Nanobody design against a GYD domain-containing protein

The target is a GYD domain-containing protein from unclassified Tardiphaga, possibly a single domain of it.

Target sequence: MLPAFNEQLAIQAKLNMLLGAEAYDALFLGFECGVIFEDVVHVYVPSADAAIAISIAYPKQVAQAVAGVMKLPISDVHVLPRNYSDV

Starting nanobody, numbered sequentially rather than by an antibody scheme: QVQLVESGGGLVQAGGSLRLSCAASGSIGSIGVAGWYRQAPGKQRDFLAVILTDGRADYADSVKGRFTISRDNAKNTAYLQMNSLKVEDTAVYYCAASLSGSLFHIYWGQGTQVTVSS

Co-folded model of the target and the binder:
């Protein structure tokens, strides 16, 4: 399952509401929700530091925002940097 | 083998202060993004603070203004300064961090007990 454009905007808006503008602007600028498979969502941000920080700080809020907009259960969140395909 | 080791926990009276430290053992790399969580018995794990490699920090609302996260790159250590402690701050405190050279792996410490008495 891949969110449509207006679902992407709704997820971003819900994250902004859950976290507040300061936290959202610090870590979530450029956020994009990727595929949802077997209750796991992959989400992307441009910065590796931000991806790690979100994984530490806000995995529950990401799960809550995605689950609420997509009407799907989310049990795990993988936060990845955009354009970082190698390990 | 890399481990994060927390220190600085203990017993403190309400209104008091503690500084927690988080250091990487094994010398495998520099601490990158670092953060602190806590968990009290029977409660969910709470996020407290995170600091990025450029020094930007963010805090949970429940501790904003009382807790300060910082880093000392020369000592490869992250800190959590906790002021104006309350009984509700009683928990095991965990640090988490990435290390340079270990892409997207987050290391966790074993935790340190903080007990705030009234």
């Amino acid at each position: 399952m891949l969110p449509a454009f207006n679902e992407q905007l709704a997820i971003q808006a819900k994250l902004n509401m859950l976290l507040g503008a300061e936290a959202y602007d610090a870590l979530f600028l450029g956020f994009e929700c990727g595929v949802i498979f077997e209750d796991v969502v992959h989400v992307y941000v441009p910065s590796a530091d931000a991806a790690i920080a979100i994984s530490i700080a806000y995995p529950k809020q990401v799960a809550q925002a995605v689950a609420g907009v997509m009407k799907l259960p989310i049990s795990d969140v993988h936060v990845l940097p955009r354009n970082y395909s190698d390990v | 083998q890399v481990q994060l080791v927390e220190s600085g926990g203990g017993l403190v009276q309400a209104g008091g202060s503690l500084r927690l430290s988080c250091a990487a053992s094994g010398s495998i790399g520099s601490i990158g993004v670092a953060g602190w969580y806590r968990q009290a018995p029977g409660k969910q794990r709470d996020f407290l603070a995170v600091i990025l490699t450029d020094g930007r920090a963010d805090y949970a609302d429940s501790v904003k203004g009382r807790f300060t996260i910082s880093r000392d790159n020369a000592k490869n250590t992250a800190y959590l300064q906790m002021n104006s402690l309350k009984v509700e701050d009683t928990a095991v405190y965990y640090c988490a961090a990435s290390l340079s050279g270990s892409l997207f792996h987050i290391y966790w410490g074993q935790g340190t007990q903080v007990t705030v008495s009234s």

All structures and effects described here are computed predictions, and none has been verified by measurement.

1. What happens when the binder's leucine 52 is mutated to lysine in CDR2, and leucine 103 to methionine in CDR3? The pair is predicted to be deleterious. Neither this variant nor the starting design can be placed reliably on the target, so contacts offer no explanation. The starting design remains the baseline.

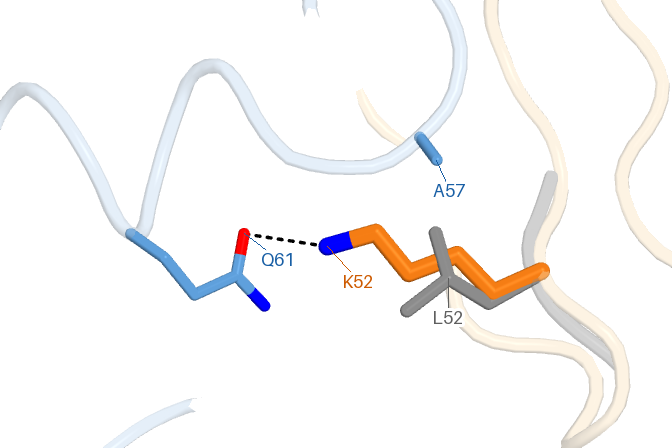
Leucine 52 to lysine near target Ala57 and Gln61, with the old binder laid onto the new pose; old side chains are gray, new ones orange and target residues blue. Here and below, any dashes link polar atoms that lie close in one sampled model; only those that persist from model to model count as bonds in the text.

2. How does the binder fare with aspartate 58 to threonine in CDR2, plus serine 98 to isoleucine and phenylalanine 104 to leucine in CDR3? This variant is predicted to impair binding and is dropped. Its position on the target is still uncertain, and the three effects cannot be separated.

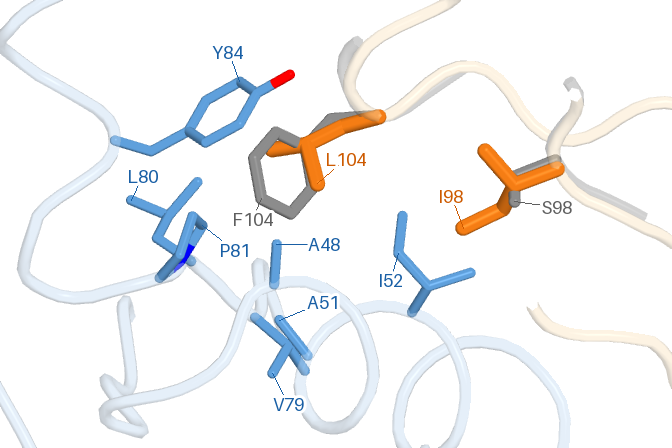
Phenylalanine 104 to leucine and serine 98 to isoleucine, with target residues including Ile52, Pro81 and Tyr84.

3. What about one mutation in each binder loop: glycine 35 to tyrosine in CDR1, leucine 52 to isoleucine in CDR2 and phenylalanine 104 to leucine in CDR3? Together they are predicted to diminish binding, so none is kept. Tyrosine adds considerable bulk, but without a dependable model of the complex it cannot be singled out.

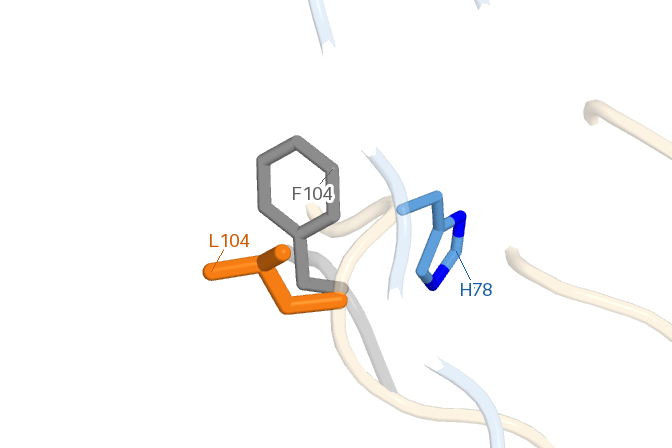
Phenylalanine 104 to leucine near target His78, with the old binder laid onto the new pose.

4. What does the binder's glycine 35 to alanine do alone? The mutation is predicted to be deleterious and is discarded. It adds only a methyl group, which hints at little room here, although the binding mode remains unresolved.

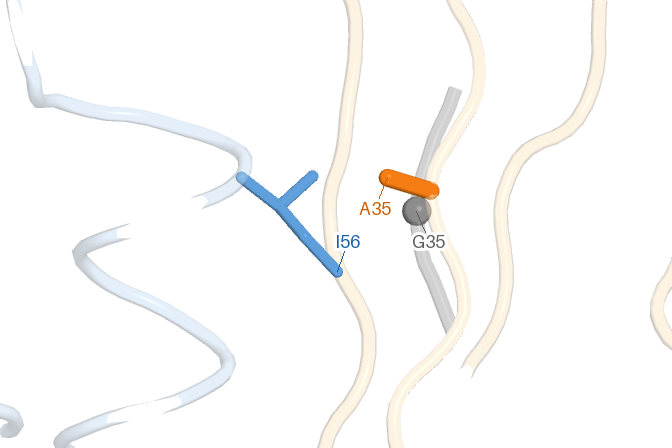
Glycine 35 to alanine, with target Ile56.

5. What follows from threonine 53 to alanine in the binder's CDR2? Alanine is predicted to impair binding, so threonine stays. The mutation removes a hydroxyl capable of hydrogen bonding, but neither model is certain enough to identify a partner.

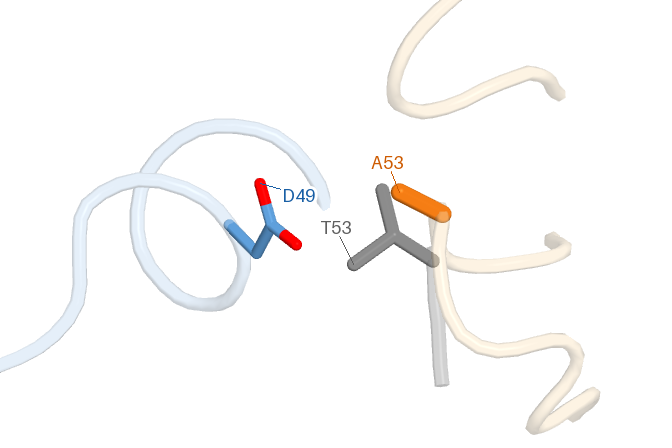
Threonine 53 to alanine, with target Asp49.

6. What is the effect of combining the binder's leucine 52 to aspartate, alanine 96 to glycine in CDR3 and phenylalanine 104 to glutamine? The combination is predicted to diminish binding and is set aside. All three mutations remove nonpolar surface, but there is still no trustworthy interface against which to judge them.

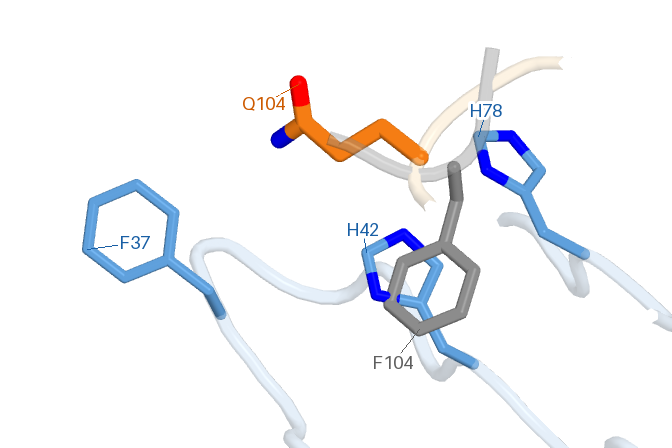
Phenylalanine 104 to glutamine near target Phe37, His42 and His78, with the old binder laid onto the new pose.

7. How does the binder respond to aspartate 58 to valine alone? This mutation is predicted to boost binding greatly, and the variant becomes the baseline. The nanobody now settles into a well-defined position, with Val58 against target Leu27 and Tyr58. Burying a carboxylate is costly, so a small hydrophobic side chain probably suits this nonpolar patch much better. Threonine has a similar shape and brought no gain in variant 2, but it carries a hydroxyl and came with two other mutations.

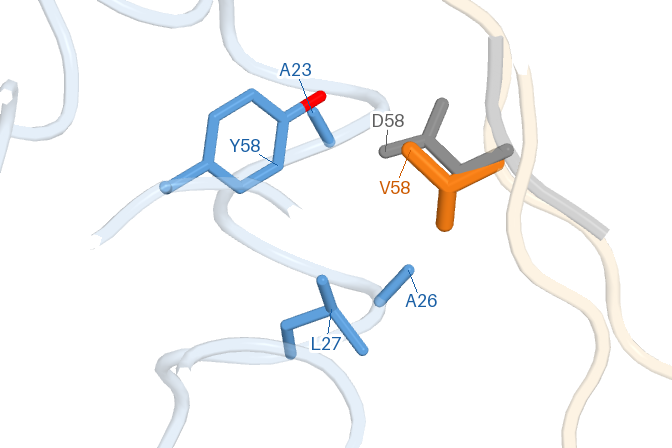
Aspartate 58 to valine, with target Ala23, Ala26, Leu27 and Tyr58.

8. What does histidine 105 to tyrosine in the binder's CDR3 do? It is predicted to be neutral and is not adopted. Neither ring makes lasting contact with the target, which probably explains why the exchange matters little.

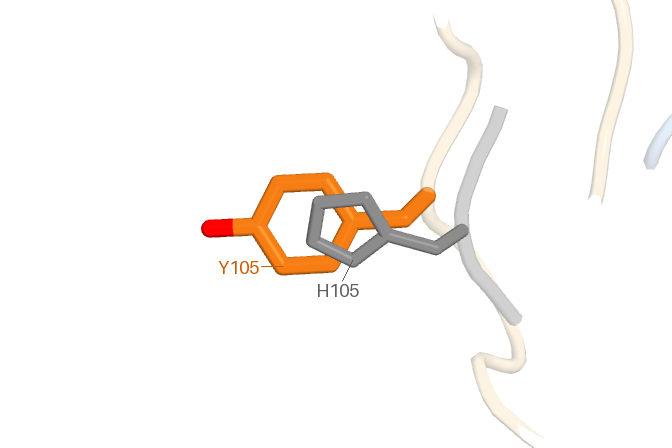
Histidine 105 to tyrosine, with no target residue close enough to be drawn.

9. What happens with the binder's serine 98 to methionine? Methionine is predicted to impair binding, and serine is retained. Both side chains rest against target Ile52. The longer one finds no additional partner and may crowd a spot that serine already fills.

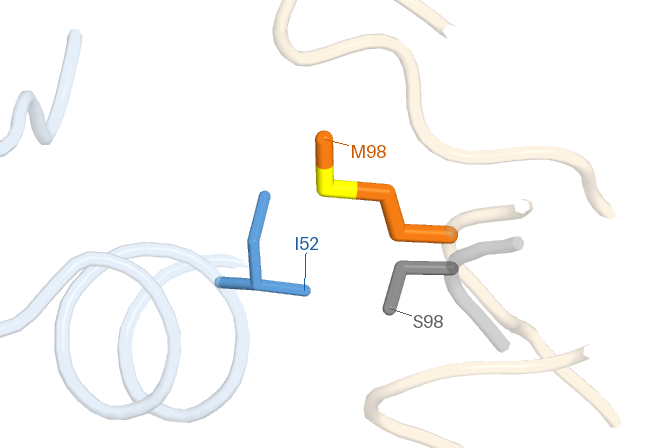
Serine 98 to methionine, with target Ile52.

10. How do the binder's serine 98 to asparagine and phenylalanine 104 to lysine behave together? The pair is predicted to be neutral, leaving the baseline unchanged. Asn98 keeps the contact with target Ile52. Lys104 loses phenylalanine's contact with target Pro81, while binder Leu103 gains one with target Ala48. The loop may be trading one contact for another, though opposing effects of the two mutations could also cancel.

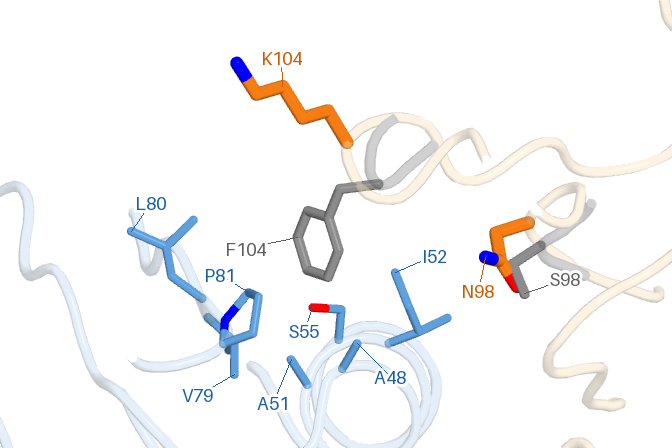
Phenylalanine 104 to lysine and serine 98 to asparagine, with target residues including Ala48, Ile52 and Pro81.

11. What comes of the binder's valine 33 to lysine in CDR1 with valine 50 to tyrosine in CDR2? The variant is predicted to be strongly deleterious and is rejected. In the baseline, Val33 lies against Asp49, Ile52 and Ala53 of a target helix, and Val50 also meets Ala53. After mutation the complex can no longer be modelled reliably. Larger side chains plausibly hold the binder away from this helix, but either mutation could be responsible.

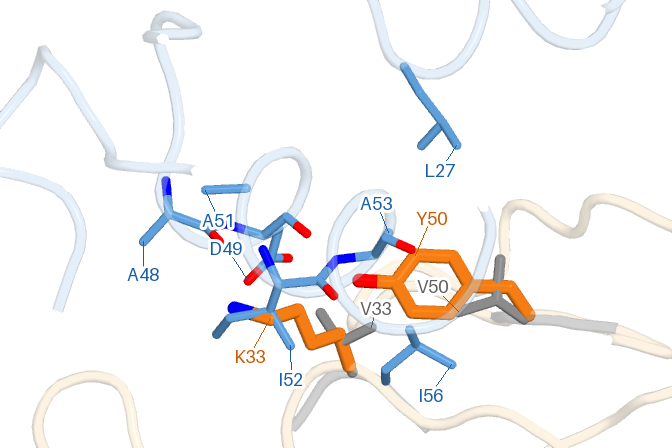
Valine 33 to lysine and valine 50 to tyrosine, laid onto the earlier design's pose, with target residues including Asp49, Ile52 and Ala53.

12. What does the binder's leucine 103 to proline do by itself? Proline is predicted to be neutral, and the baseline stands. Leucine has no persistent partner on the target, and proline only grazes target Ile52. The loop seems to tolerate a more constrained backbone here without profiting from it.

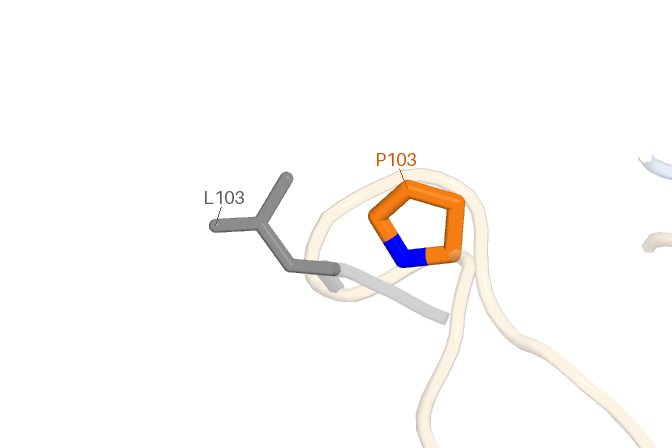
Leucine 103 to proline, with no target residue close enough to be drawn.

13. How does serine 98 to leucine affect the binder? It is predicted to diminish binding sharply and is not kept. Leucine touches target Ile52 just as serine does, so the contacts alone do not explain the loss. Methionine was also unfavorable, whereas the similarly sized but polar asparagine was tolerated in a double mutant. The site may therefore disfavor bulky hydrophobic groups.

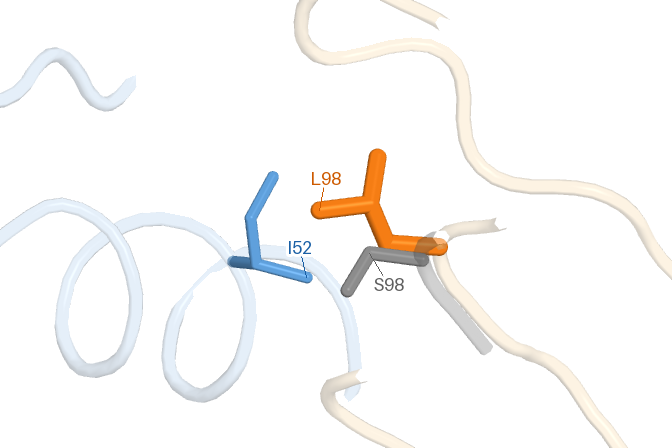
Serine 98 to leucine, with target Ile52.

14. What is the result of the binder's glycine 35 to aspartate? This mutation is predicted to impair binding severely, so glycine stays. Gly35 lightly brushes target Ile56, and with aspartate the defined binding mode disappears. A charged group beside isoleucine is a poor match. Since alanine and a tyrosine-containing variant also fared worse earlier, there may be little room for any side chain.

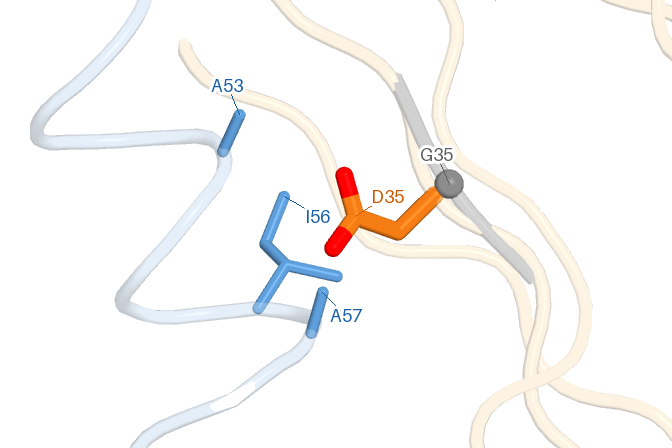
Glycine 35 to aspartate, laid onto the earlier design's pose, with target Ala53, Ile56 and Ala57.

15. What if the binder takes valine 33 to methionine, along with threonine 53 to arginine and arginine 56 to phenylalanine in CDR2? The trio is predicted to be highly deleterious and is discarded. In the baseline, Thr53 sits against target Asp49 and hydrogen bonds to it through both backbone and side chain. Arg56 hydrogen bonds to the backbone of target Ala26, and Val33 fits against target Asp49, Ile52 and Ala53. The variant has no dependable placement. Phenylalanine cannot replace arginine's hydrogen bond, and the other two substitutes may be too long, but their shares of the loss are unknown.

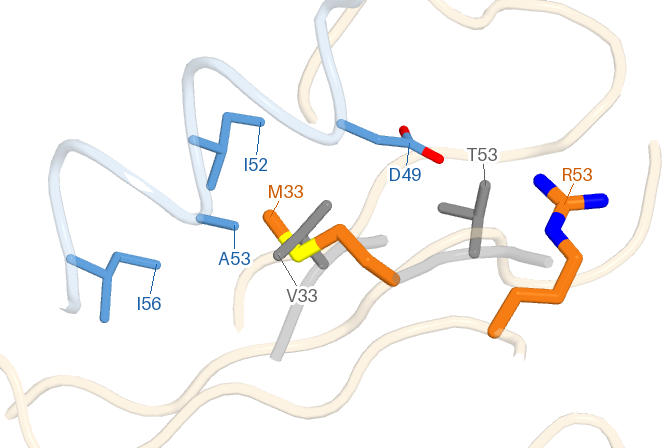
Valine 33 to methionine and threonine 53 to arginine, with target Asp49, Ile52, Ala53 and Ile56.

16. What does the binder's leucine 52 to methionine change? The swap is predicted to be neutral and is not carried forward. Both residues lie against target Leu27 and Asp49, suggesting that either medium-sized hydrophobic side chain can cover this spot.

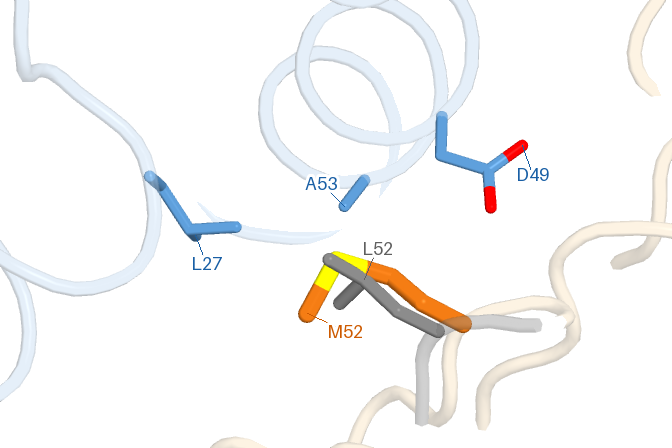
Leucine 52 to methionine, with target Leu27, Asp49 and Ala53.

17. How does the binder's valine 50 to isoleucine fare? Isoleucine is predicted to diminish binding, so valine remains. The larger residue keeps the contact with target Ala53 and also reaches target Ile56. An extra contact need not help: as with the tyrosine in variant 11, the added volume may disturb a snug fit.

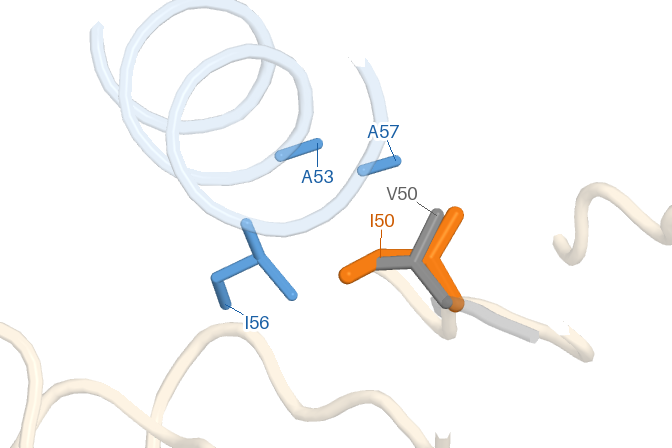
Valine 50 to isoleucine, with target Ala53, Ile56 and Ala57.

18. What happens when aspartate 54 to asparagine in the binder's CDR2 joins leucine 103 to proline and phenylalanine 104 to isoleucine? The combination is predicted to improve binding and becomes the baseline. Position 54 has no stable target contact before or after. Pro103 skims target Ile52, Ile104 preserves the contact with target Pro81, and binder Arg56 now leans against target Ala26. Proline alone was neutral, so the gain presumably involves one or both of the other mutations, perhaps through a better loop fit.

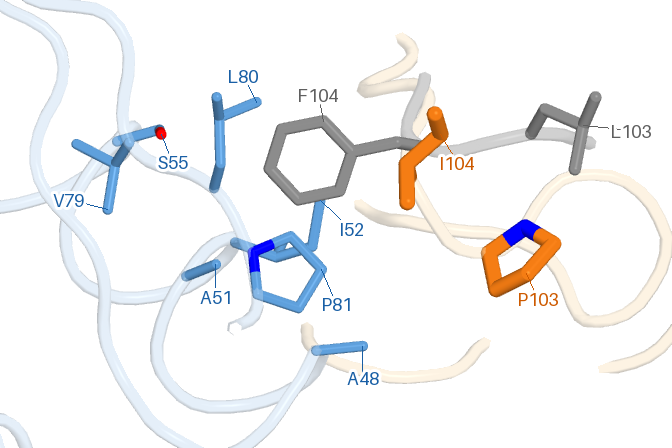
Phenylalanine 104 to isoleucine and leucine 103 to proline, with target residues including Ala48, Ile52 and Pro81.

19. What is the effect of the binder's glycine 29 to aspartate in CDR1 with glycine 55 to aspartate in CDR2? The pair is predicted to be beneficial, and this variant becomes the baseline. Neither position touches the target consistently before or after, so contacts do not account for the gain. Replacing glycines might restrict loop motion, but that is conjecture.

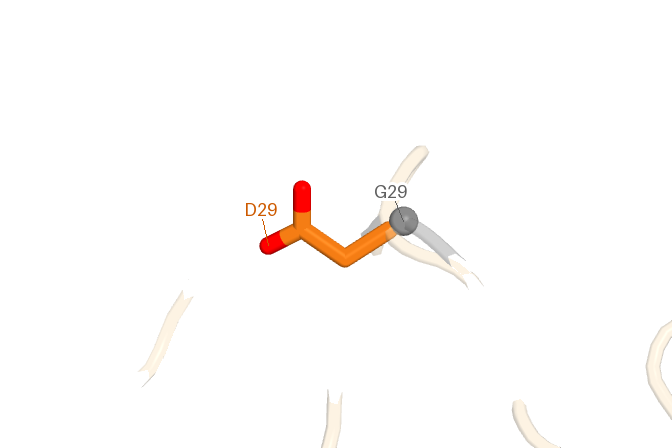
Glycine 29 to aspartate, with no target residue close enough to be drawn.

Variant 19 is the best design overall, and is predicted to bind far better than the start, with a confidently modelled interface. It carries Asp29, Asn54, Asp55, Val58, Pro103 and Ile104.

Final sequence: QVQLVESGGGLVQAGGSLRLSCAASGSIDSIGVAGWYRQAPGKQRDFLAVILTNDRAVYADSVKGRFTISRDNAKNTAYLQMNSLKVEDTAVYYCAASLSGSPIHIYWGQGTQVTVSS

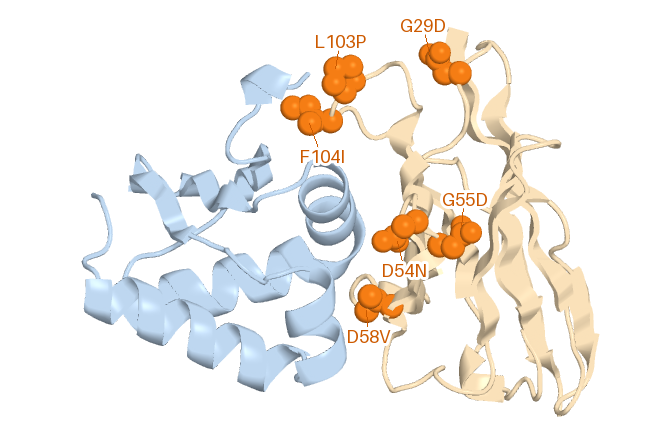
The whole final complex, with the target pale blue, the binder pale orange and side chains that differ from the start as orange spheres.

The predictions favor a close, largely hydrophobic fit along the target helix that runs through Asp49 to Tyr58. Binder Val33, Val50, Ala96, Ser98, Ile106 and Trp108 cover target Ile52, Ala53 and Ile56, while framework Phe47 meets target Ala57 and Tyr58. A small nonpolar residue at binder position 58 gives the clearest gain, with valine ending up against target Ala23 and Leu27. Next to it, binder position 52 accepts leucine or methionine, and binder Arg56 rests on target Ala26. At the edge, binder Pro103 reaches target Val87, and Ile104 meets target Pro81 and Tyr84.

The modelled polar anchors are binder Thr53 hydrogen bonding to target Asp49, framework Arg45 hydrogen bonding to the backbone of target Ile56, and framework Lys64 forming a salt bridge with target Glu22.

On the binder, the predictions favor keeping glycine at 35, valine at 50, threonine at 53 and a small polar residue at 98. They argue against aspartate at 58, bulky hydrophobic groups at 98 and, less certainly, long side chains at 33.